Reading substitutions in a minibinder against a DUF4440 protein

The target is a bacterial DUF4440 domain-containing protein.

Target sequence: MLNVLTISEMTATRAAIIGLRTNNDFIAGSKAVLIQSLKEKMANGIAHFLFIKKSGEVREAWGTLNKSLVAKYINGRGVSREVFFTTAYFDVEKGAWRSFRWESIISIL

Starting binder sequence: DLEFFGDYDINNPEDLLKLISKAADYYYEKAFGEDGEIDEESYEKYAEEFEEIFKALAEKSPEVARLYELLYDF

Co-folded model of the target and the binder:
């Protein structure tokens, strides 16, 4: 029961970093939870979402982290892009790995 | 090196997180550029440099050490 009602330690960490970068703890929690939900959707298939680049451009993405879908695109020994406070996804339109900064997430569509 | 990145108190855990955040942006841009595309040659070089900085700061703060464990074990 409590685990269903609690956020992960990683989600709490994302909220702290987003809050630090945006100076807005109110939106930081919501963006962190959104990333947790997005990663769950991408683990199970292709998710459709929006984020904003530093340029101010809003990007629309179709991305996945599903192991079956991305198996042949995993080359070498990559370190998770989470270490840079970003989340990686395989962009199915571009056929390439992309990432977004945690604070940049807008919405899941 | 990191003592020259502004007026941060290295004994304040929040200031160390700010330093790591600035370093993360710097090394991310070097490794992937603005669009976050993978460049495997640049990635290995700059990811290793960033991890060394992260480890050094983790030795100074339990909070940074916890963050390092969470990020680099996954």
């Amino acid at each position: 029961m409590l685990n269903v009602l609690t956020i992960s330690e990683m989600t709490a960490t994302r909220a702290a970093i987003i809050g630090l970068r945006t100076n807005n703890d109110f939106i930081a929690g919501s963006k962190a939870v959104l990333i947790q939900s997005l990663k769950e959707k991408m683990a199970n298939g292709i998710a459709h979402f929006l984020f904003i680049k530093k340029s101010g451009e809003v990007r629309e993405a179709w991305g996945t982290l599903n192991k079956s879908l991305v198996a042949k695109y995993i080359n070498g020994r990559g370190v998770s892009r989470e270490v840079f406070f970003t989340t990686a996804y395989f962009d199915v339109e571009k056929g390439a790995w992309r990432s977004f900064r945690w604070e940049s997430i807008i919405s899941i569509l | 090196d990191l003592e020259f990145f502004g007026d941060y108190d290295i004994n304040n855990p929040e200031d160390l997180l700010k330093l790591i955040s600035k370093a993360a942006d710097y090394y991310y841009e070097k490794a992937f550029g603005e669009d976050g595309e993978i460049d495997e040659e640049s990635y290995e070089k700059y990811a290793e440099e960033f991890e060394e900085i992260f480890k050094a700061l983790a030795e100074k703060s339990p909070e940074v050490a916890r963050l390092y464990e969470l990020l680099y074990d996954f």

Every structure and outcome here is a computed prediction, untested by experiment.

Is the binder predicted to be weaker or stronger with Lys18Glu, Tyr27Leu, Phe32Ile and Leu67Lys?

Result: Weaker in the prediction, so the starting design remains the baseline. Binder Phe32 lies against target Arg81 and Phe84, and binder Leu67 against target Phe85. Their replacements give up those contacts, Glu18 only grazes target Leu20, and the pose shifts. Lost hydrophobic contact is a plausible cause, though no substitution is isolated.

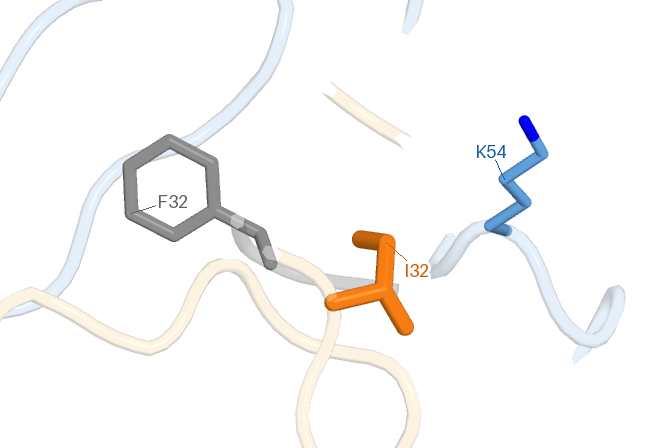
Binder Phe32Ile near target Lys54, with the old binder laid onto the new pose, the old side chain gray, the new one orange and target residues blue. Dashes in these pictures mark polar contacts in a single prediction; the text goes by what most predictions agree on, which may be fewer bonds.

Would Lys18Glu, Tyr27Ala, Glu40Phe and Arg66Asn make a better or a worse binder in the model?

Result: Neither; predicted binding stays comparable, and the baseline stands. Binder Asn66 loses arginine's salt bridge to target Glu9, while Phe40 finds target Arg77 and Ala27 settles against target Phe84. Gains and losses may cancel.

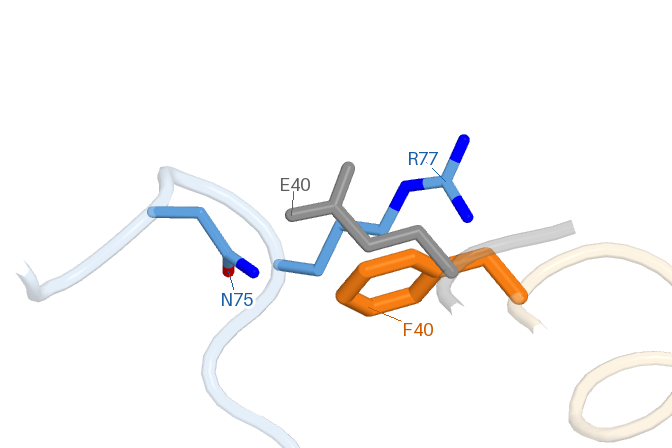
Binder Glu40Phe with target Asn75 and Arg77.

If the binder carries Leu17Met, Ser21Glu, Tyr43Phe and Leu71Val, is its binding expected to strengthen?

Result: No, it is expected to weaken. In the binder's third helix, Leu71 reaches target Met10, Glu82, Val83 and Phe85, but the shorter valine keeps only Val83. Binder Glu21 trades serine's hydrogen bonds to target Arg21 for a salt bridge, and Phe43 lacks the hydroxyl that bonds to the backbone of target Val79. The new charge pair apparently cannot offset these losses.

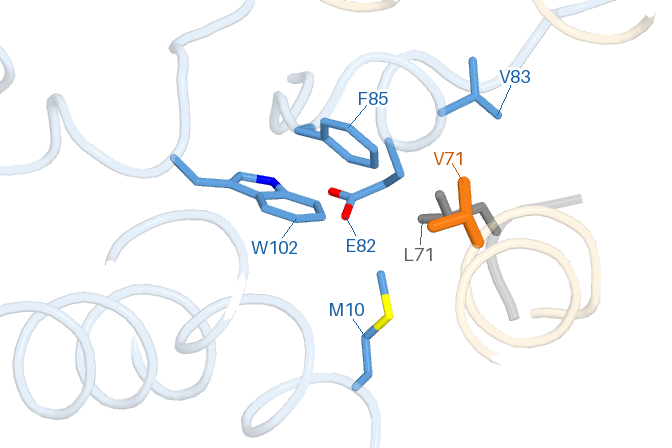
Binder Leu71Val with target Met10, Glu82, Val83, Phe85 and Trp102.

Do Leu71Gln and Phe74Tyr give the target a stronger predicted partner than the baseline?

Result: No, a far weaker predicted partner. Binder position 74 has no lasting target contact with either ring, while Gln71 gives up leucine's hold and merely brushes target Glu82. Suspicion falls on position 71, where a polar amide would poorly suit the greasy target side chains of Met10, Val83 and Phe85.

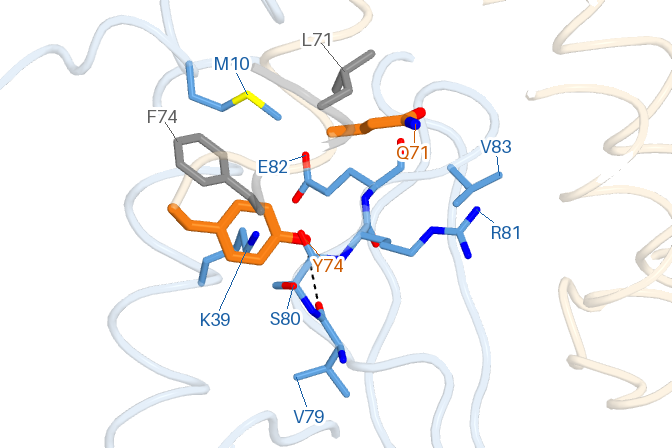
Binder Leu71Gln and Phe74Tyr with target Met10, Glu82, Val83 and nearby residues.

Weaker or stronger in the model: the mutant with Tyr28Gly and Leu70Gly?

Result: Neither; predicted binding is about the same, and the baseline stays. The binder loses Tyr28's contact with target Thr86, its hydrogen bond to target Ser99 and most of its contact with target Phe84, along with Leu70's contact with target Glu9. The pose shifts, however, bringing binder Ala31 against target Phe84 and binder Phe32 against target Ser99, which may compensate.

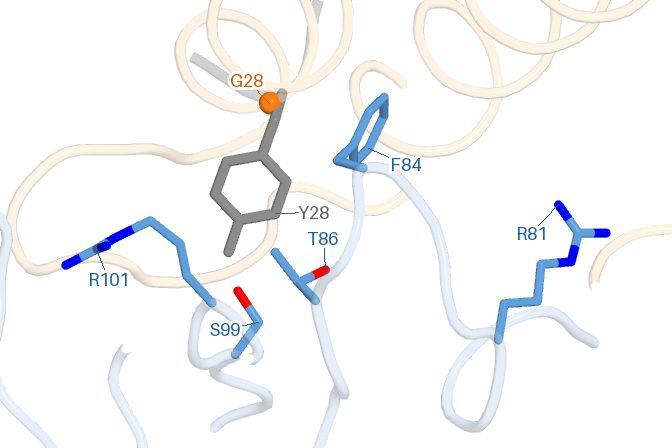
Binder Tyr28Gly with target Phe84, Thr86, Ser99 and nearby residues.

Is the predicted binder better or worse with Phe32Asn and Leu67His?

Result: Neither; it is comparable in the prediction and is not carried forward. Both positions swap nonpolar contact for hydrogen bonding, binder Asn32 with target Ser99 and His67 with target Thr13. The binder's loop also forms backbone bonds with target Trp97 and Arg98 while losing salt bridges. Polar residues seem tolerable here when they find partners.

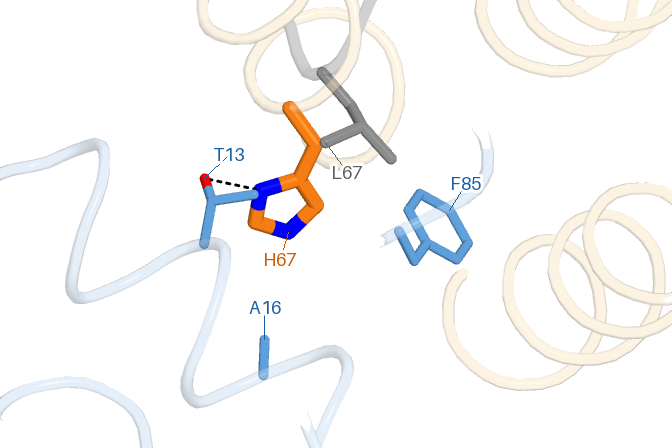
Binder Leu67His with target Thr13, Ala16 and Phe85.

Would Tyr28His, Leu70Tyr, Tyr72Ala and Phe74Leu strengthen the modelled binding?

Result: No, they weaken it in the model. Binder His28 keeps target Phe84 but loses Thr86 and Ser99, Tyr70 only skims target Met10 and Thr13, and Ala72 scarcely reaches target Val83. Since glycines at 28 and 70 are tolerated together, lost contact at those positions is an incomplete explanation.

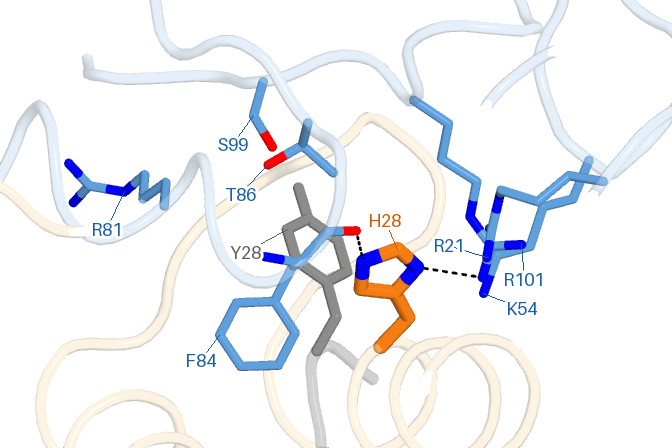
Binder Tyr28His with target Phe84, Thr86, Ser99 and nearby residues.

Does the target gain a stronger predicted partner from Tyr72Asp and Phe74Leu?

Result: No, an equivalent one in the prediction, so the baseline holds. Binder Asp72 loosens tyrosine's contact with target Val83, but Leu74 now meets target Met10 and Glu82, and binder Phe54 joins Val83. A ring at 72 looks dispensable when other residues cover that surface.

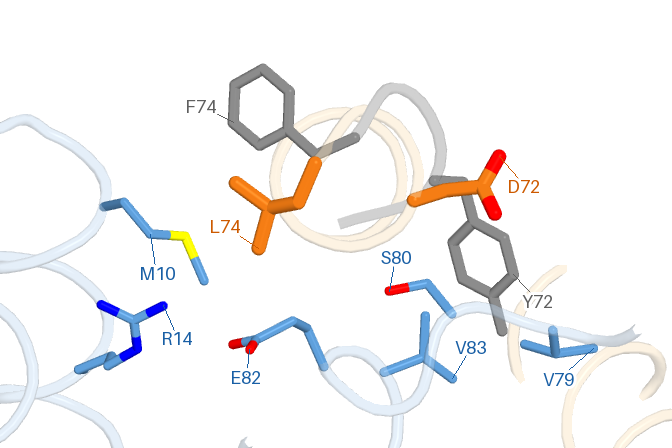
Binder Phe74Leu and Tyr72Asp with target Met10, Ser80, Glu82 and Val83.

Should we expect weaker or stronger binding from Glu34Lys, Ala47Met, Phe50Leu and Tyr72Phe?

Result: Weaker, by prediction. Binder Leu50 retains target Phe84, Phe72 retains target Val83, and Met47 also reaches Val83. Lys34 makes no stable target contact, but its loop neighbours Asp35 and Glu37 lose their salt bridges to target Lys53 and Arg98. Those bridges also vanish in the comparable Phe32Asn and Leu67His mutant, so the contacts leave this decline unexplained.

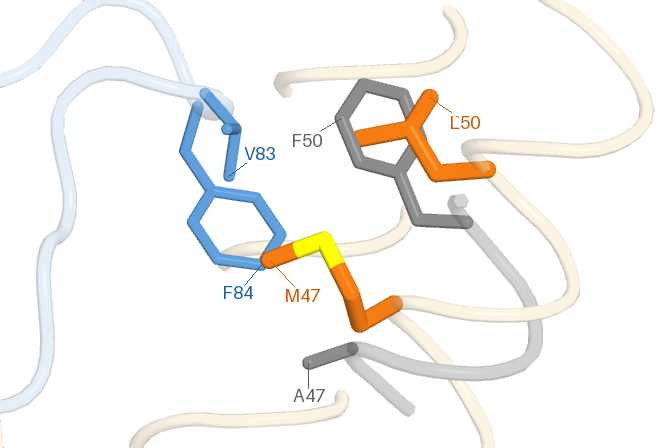
Binder Phe50Leu and Ala47Met with target Val83 and Phe84.

Do Ile20Leu, Asp35Glu, Leu70Ile and Phe74Asn make a better or a worse predicted binder?

Result: A better predicted binder, and this mutant becomes the baseline. Binder Leu20 still rests on target Phe85, while Ile70 adds target Met10 to the Glu9 contact. Glu35 loses aspartate's salt bridge to target Lys53, and position 74 remains without a steady partner. A closer fit to the target's helix may help, as may removing an unengaged hydrophobic ring, but the credit cannot be divided.

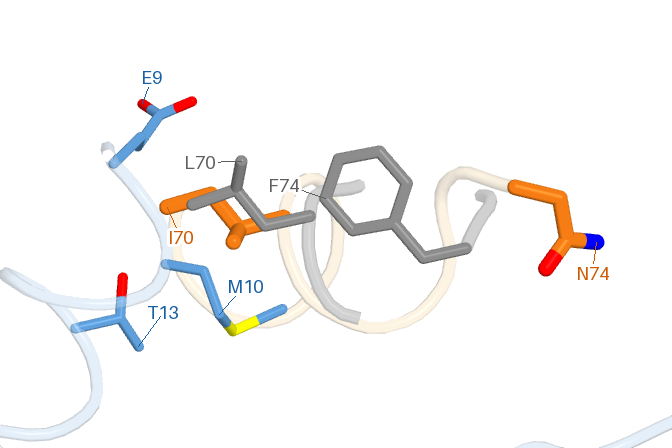
Binder Leu70Ile and Phe74Asn with target Glu9, Met10 and Thr13.

If this new baseline takes on Leu17Ala and Glu35Ile, does predicted binding get stronger?

Result: No, it is predicted to stay about the same, and neither substitution is kept. Binder Ala17 sits against target Leu20, which leucine only grazes. Position 35 brushes target Arg98 with either side chain, suggesting that its charge contributes little in this pose.

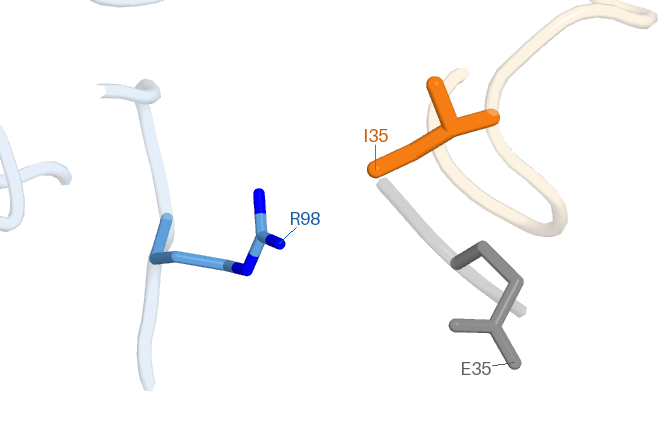
Binder Glu35Ile near target Arg98, with the old binder laid onto the new pose.

Would Ser21Arg, Asp25Glu, Glu29Val and Leu71Gln offer the target a stronger partner in the model?

Result: No, a much weaker predicted partner. The model cannot place this mutant reliably, so only the old contacts can guide us. Binder Ser21 and Asp25 both engage target Arg21, and binder Glu29 pairs with target Lys54. Arginine at 21 could repel the target's arginine, valine removes a charge partner, and Leu71Gln again accompanies a large decline.

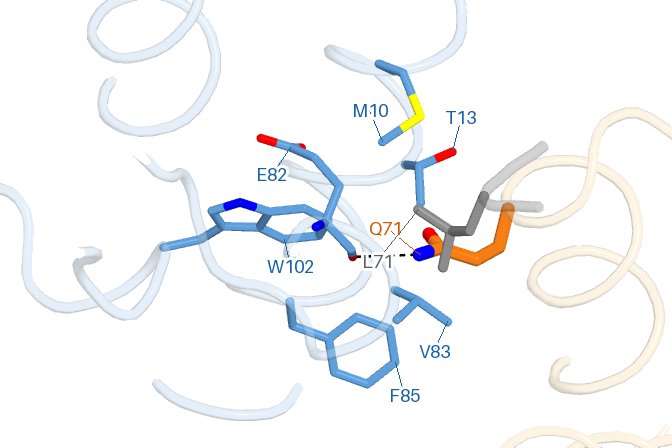
Binder Leu71Gln with target Met10, Glu82, Val83, Phe85 and nearby residues.

Weaker or stronger, as predicted: the binder with Ile38Tyr and Tyr72Trp?

Result: Neither; predicted binding is similar, and the baseline is unchanged. Binder Tyr38 lies against target Val79 and Trp97 and forms a backbone hydrogen bond with Trp97, where isoleucine has no steady contact. Trp72 adds target Arg81 to Val83. The contacts do not explain why this extra coverage brings no gain.

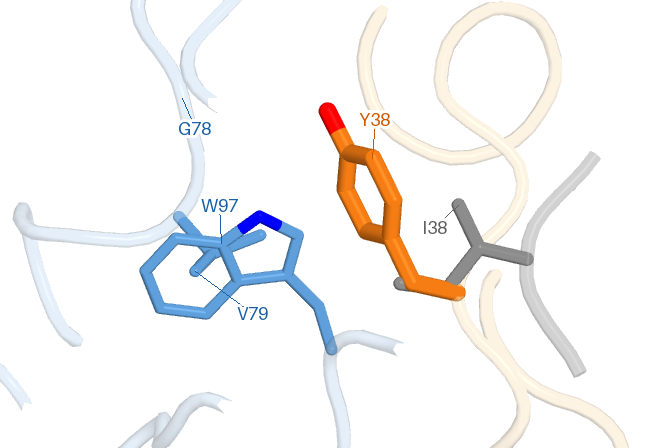
Binder Ile38Tyr with target Gly78, Val79 and Trp97, with the old binder laid onto the new pose.

Better or worse in the prediction: the mutant with Leu20Ile, Phe32Val, Phe54Ile and Leu67Lys?

Result: A worse predicted binder. Binder Ile20 keeps target Phe85, but Val32 leaves target Arg81 and Phe84 for Lys54 and Ser99. Ile54 loses a faint contact with target Val83, and Lys67 only brushes target Thr13. The pose shifts and binder Ser21 loses its bonds to target Arg21. As in the first mutant, a branched aliphatic residue at 32 together with lysine at 67 may unsettle the fit.

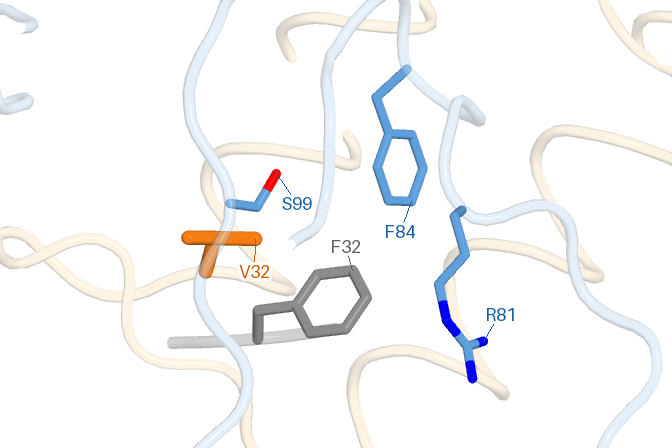
Binder Phe32Val with target Arg81, Phe84 and Ser99.

With Glu35Asp, Ile70Leu, Tyr72Phe and Asn74Phe, is binding expected to strengthen?

Result: No, it is expected to weaken greatly. Three substitutions restore starting residues. Binder Asp35 regains its salt bridge to target Lys53, but Leu70 exchanges target Met10 for Thr13, and Phe74 has no steady partner. Phe72 keeps target Val83, while binder Leu71 loses it. This suggests that the baseline's third helix and tail matter, although the contact changes seem modest for so large a drop.

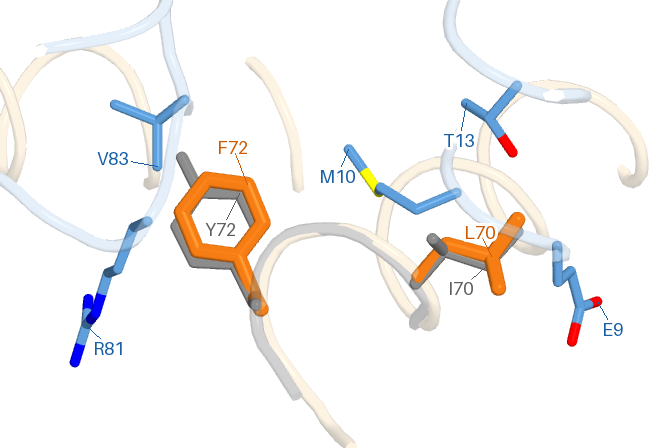
Binder Ile70Leu and Tyr72Phe with target Glu9, Met10, Thr13, Arg81 and Val83.

Do Gly36Ile and Glu37Leu give the target a stronger predicted partner than the baseline?

Result: Yes, a stronger predicted partner, which becomes the baseline. In the binder's loop, Gly36 only grazes target Arg98 and Glu37 has no lasting contact. Now Ile36 lies along Arg98, while Leu37 nestles against target Val79 and Trp97 and forms a backbone hydrogen bond with Trp97. Binder Tyr27 and Ala31 also close onto target Phe84. The nonpolar pair may seat the loop against the target's strand; backbone bonding to Trp97 is probably insufficient, since it also appears in mutants that do not improve.

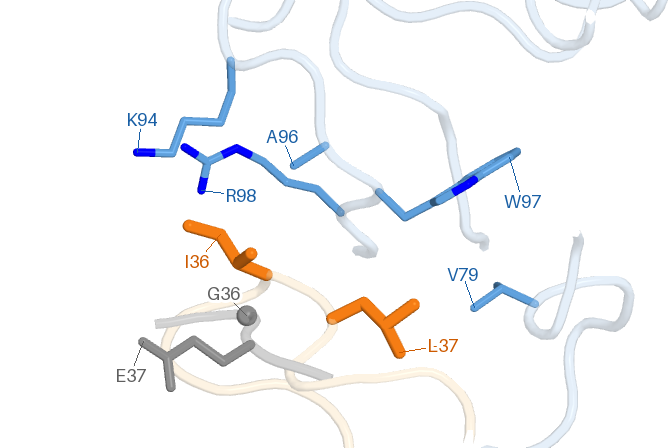
Binder Gly36Ile and Glu37Leu with target Val79, Trp97, Arg98 and nearby residues.

Is modelled binding weaker or stronger with Leu20Tyr, Ser21Asp, Tyr27Arg and Leu67His?

Result: Far weaker in the model, which finds no trustworthy placement. In the baseline, these binder positions meet target Phe85, Arg21, Phe84 and Thr13, respectively. Tyrosine at 20 may crowd Phe85, and arginine at 27 may suit Phe84 poorly. His67 is tolerated in an earlier mutant, making it a less likely sole cause.

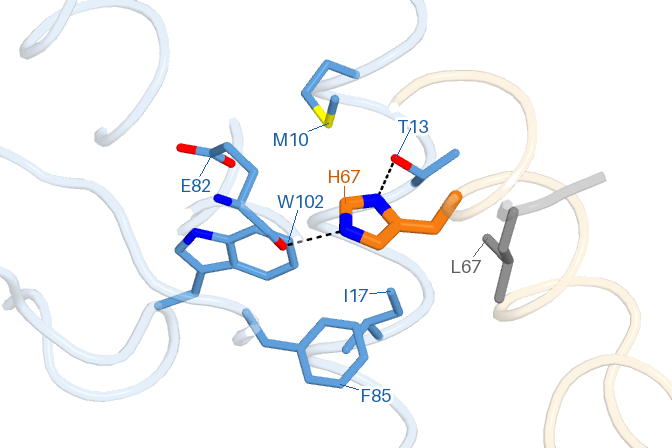
Binder Leu67His with target Thr13, Ile17, Phe85 and nearby residues.

The best design overall carries Ile20Leu, Asp35Glu, Gly36Ile, Glu37Leu, Leu70Ile and Phe74Asn. It is predicted to bind far better than the start, with a confidently modelled interface.

Final binder sequence: DLEFFGDYDINNPEDLLKLLSKAADYYYEKAFGEEILIDEESYEKYAEEFEEIFKALAEKSPEVARLYEILYDN

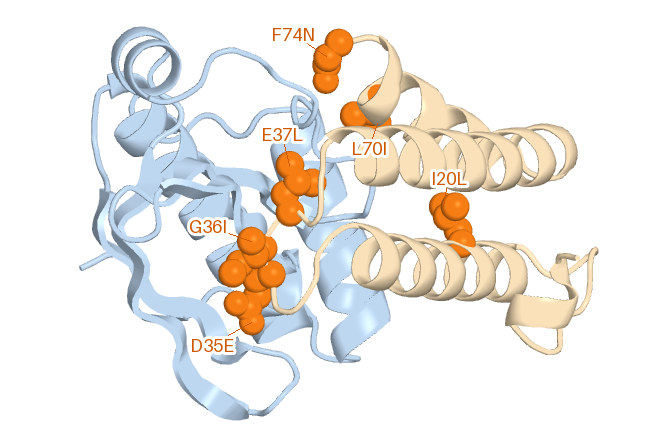
The whole final complex, with the target pale blue, the binder pale orange and side chains that differ from the start as orange spheres.

What does this target want from a binder? The predictions favor nonpolar cover over the target's loop residues Val83, Phe84 and Phe85. Binder Ala24, Tyr27, Tyr28, Ala31, Phe32, Tyr43 and Phe50 surround target Phe84, while Leu20, Phe54 and Leu71 meet target Phe85. Binder Ile70 and Leu71 extend that cover to target Met10.

They also favor aliphatic side chains at binder positions 36 and 37, against target Arg98, Val79 and Trp97, and a small hydrogen-bonding serine at 21 facing target Arg21. In the final model, binder Glu35 forms salt bridges with target Arg59 and Arg98, Asp25 with target Lys54, and Arg66 with target Glu9, though such pairs can be lost without a predicted penalty.

The predictions argue against shortening Leu71 or making it polar, putting a charge at 21, and pairing isoleucine or valine at 32 with lysine at 67. Because every mutant combines substitutions, these are patterns across designs rather than isolated effects.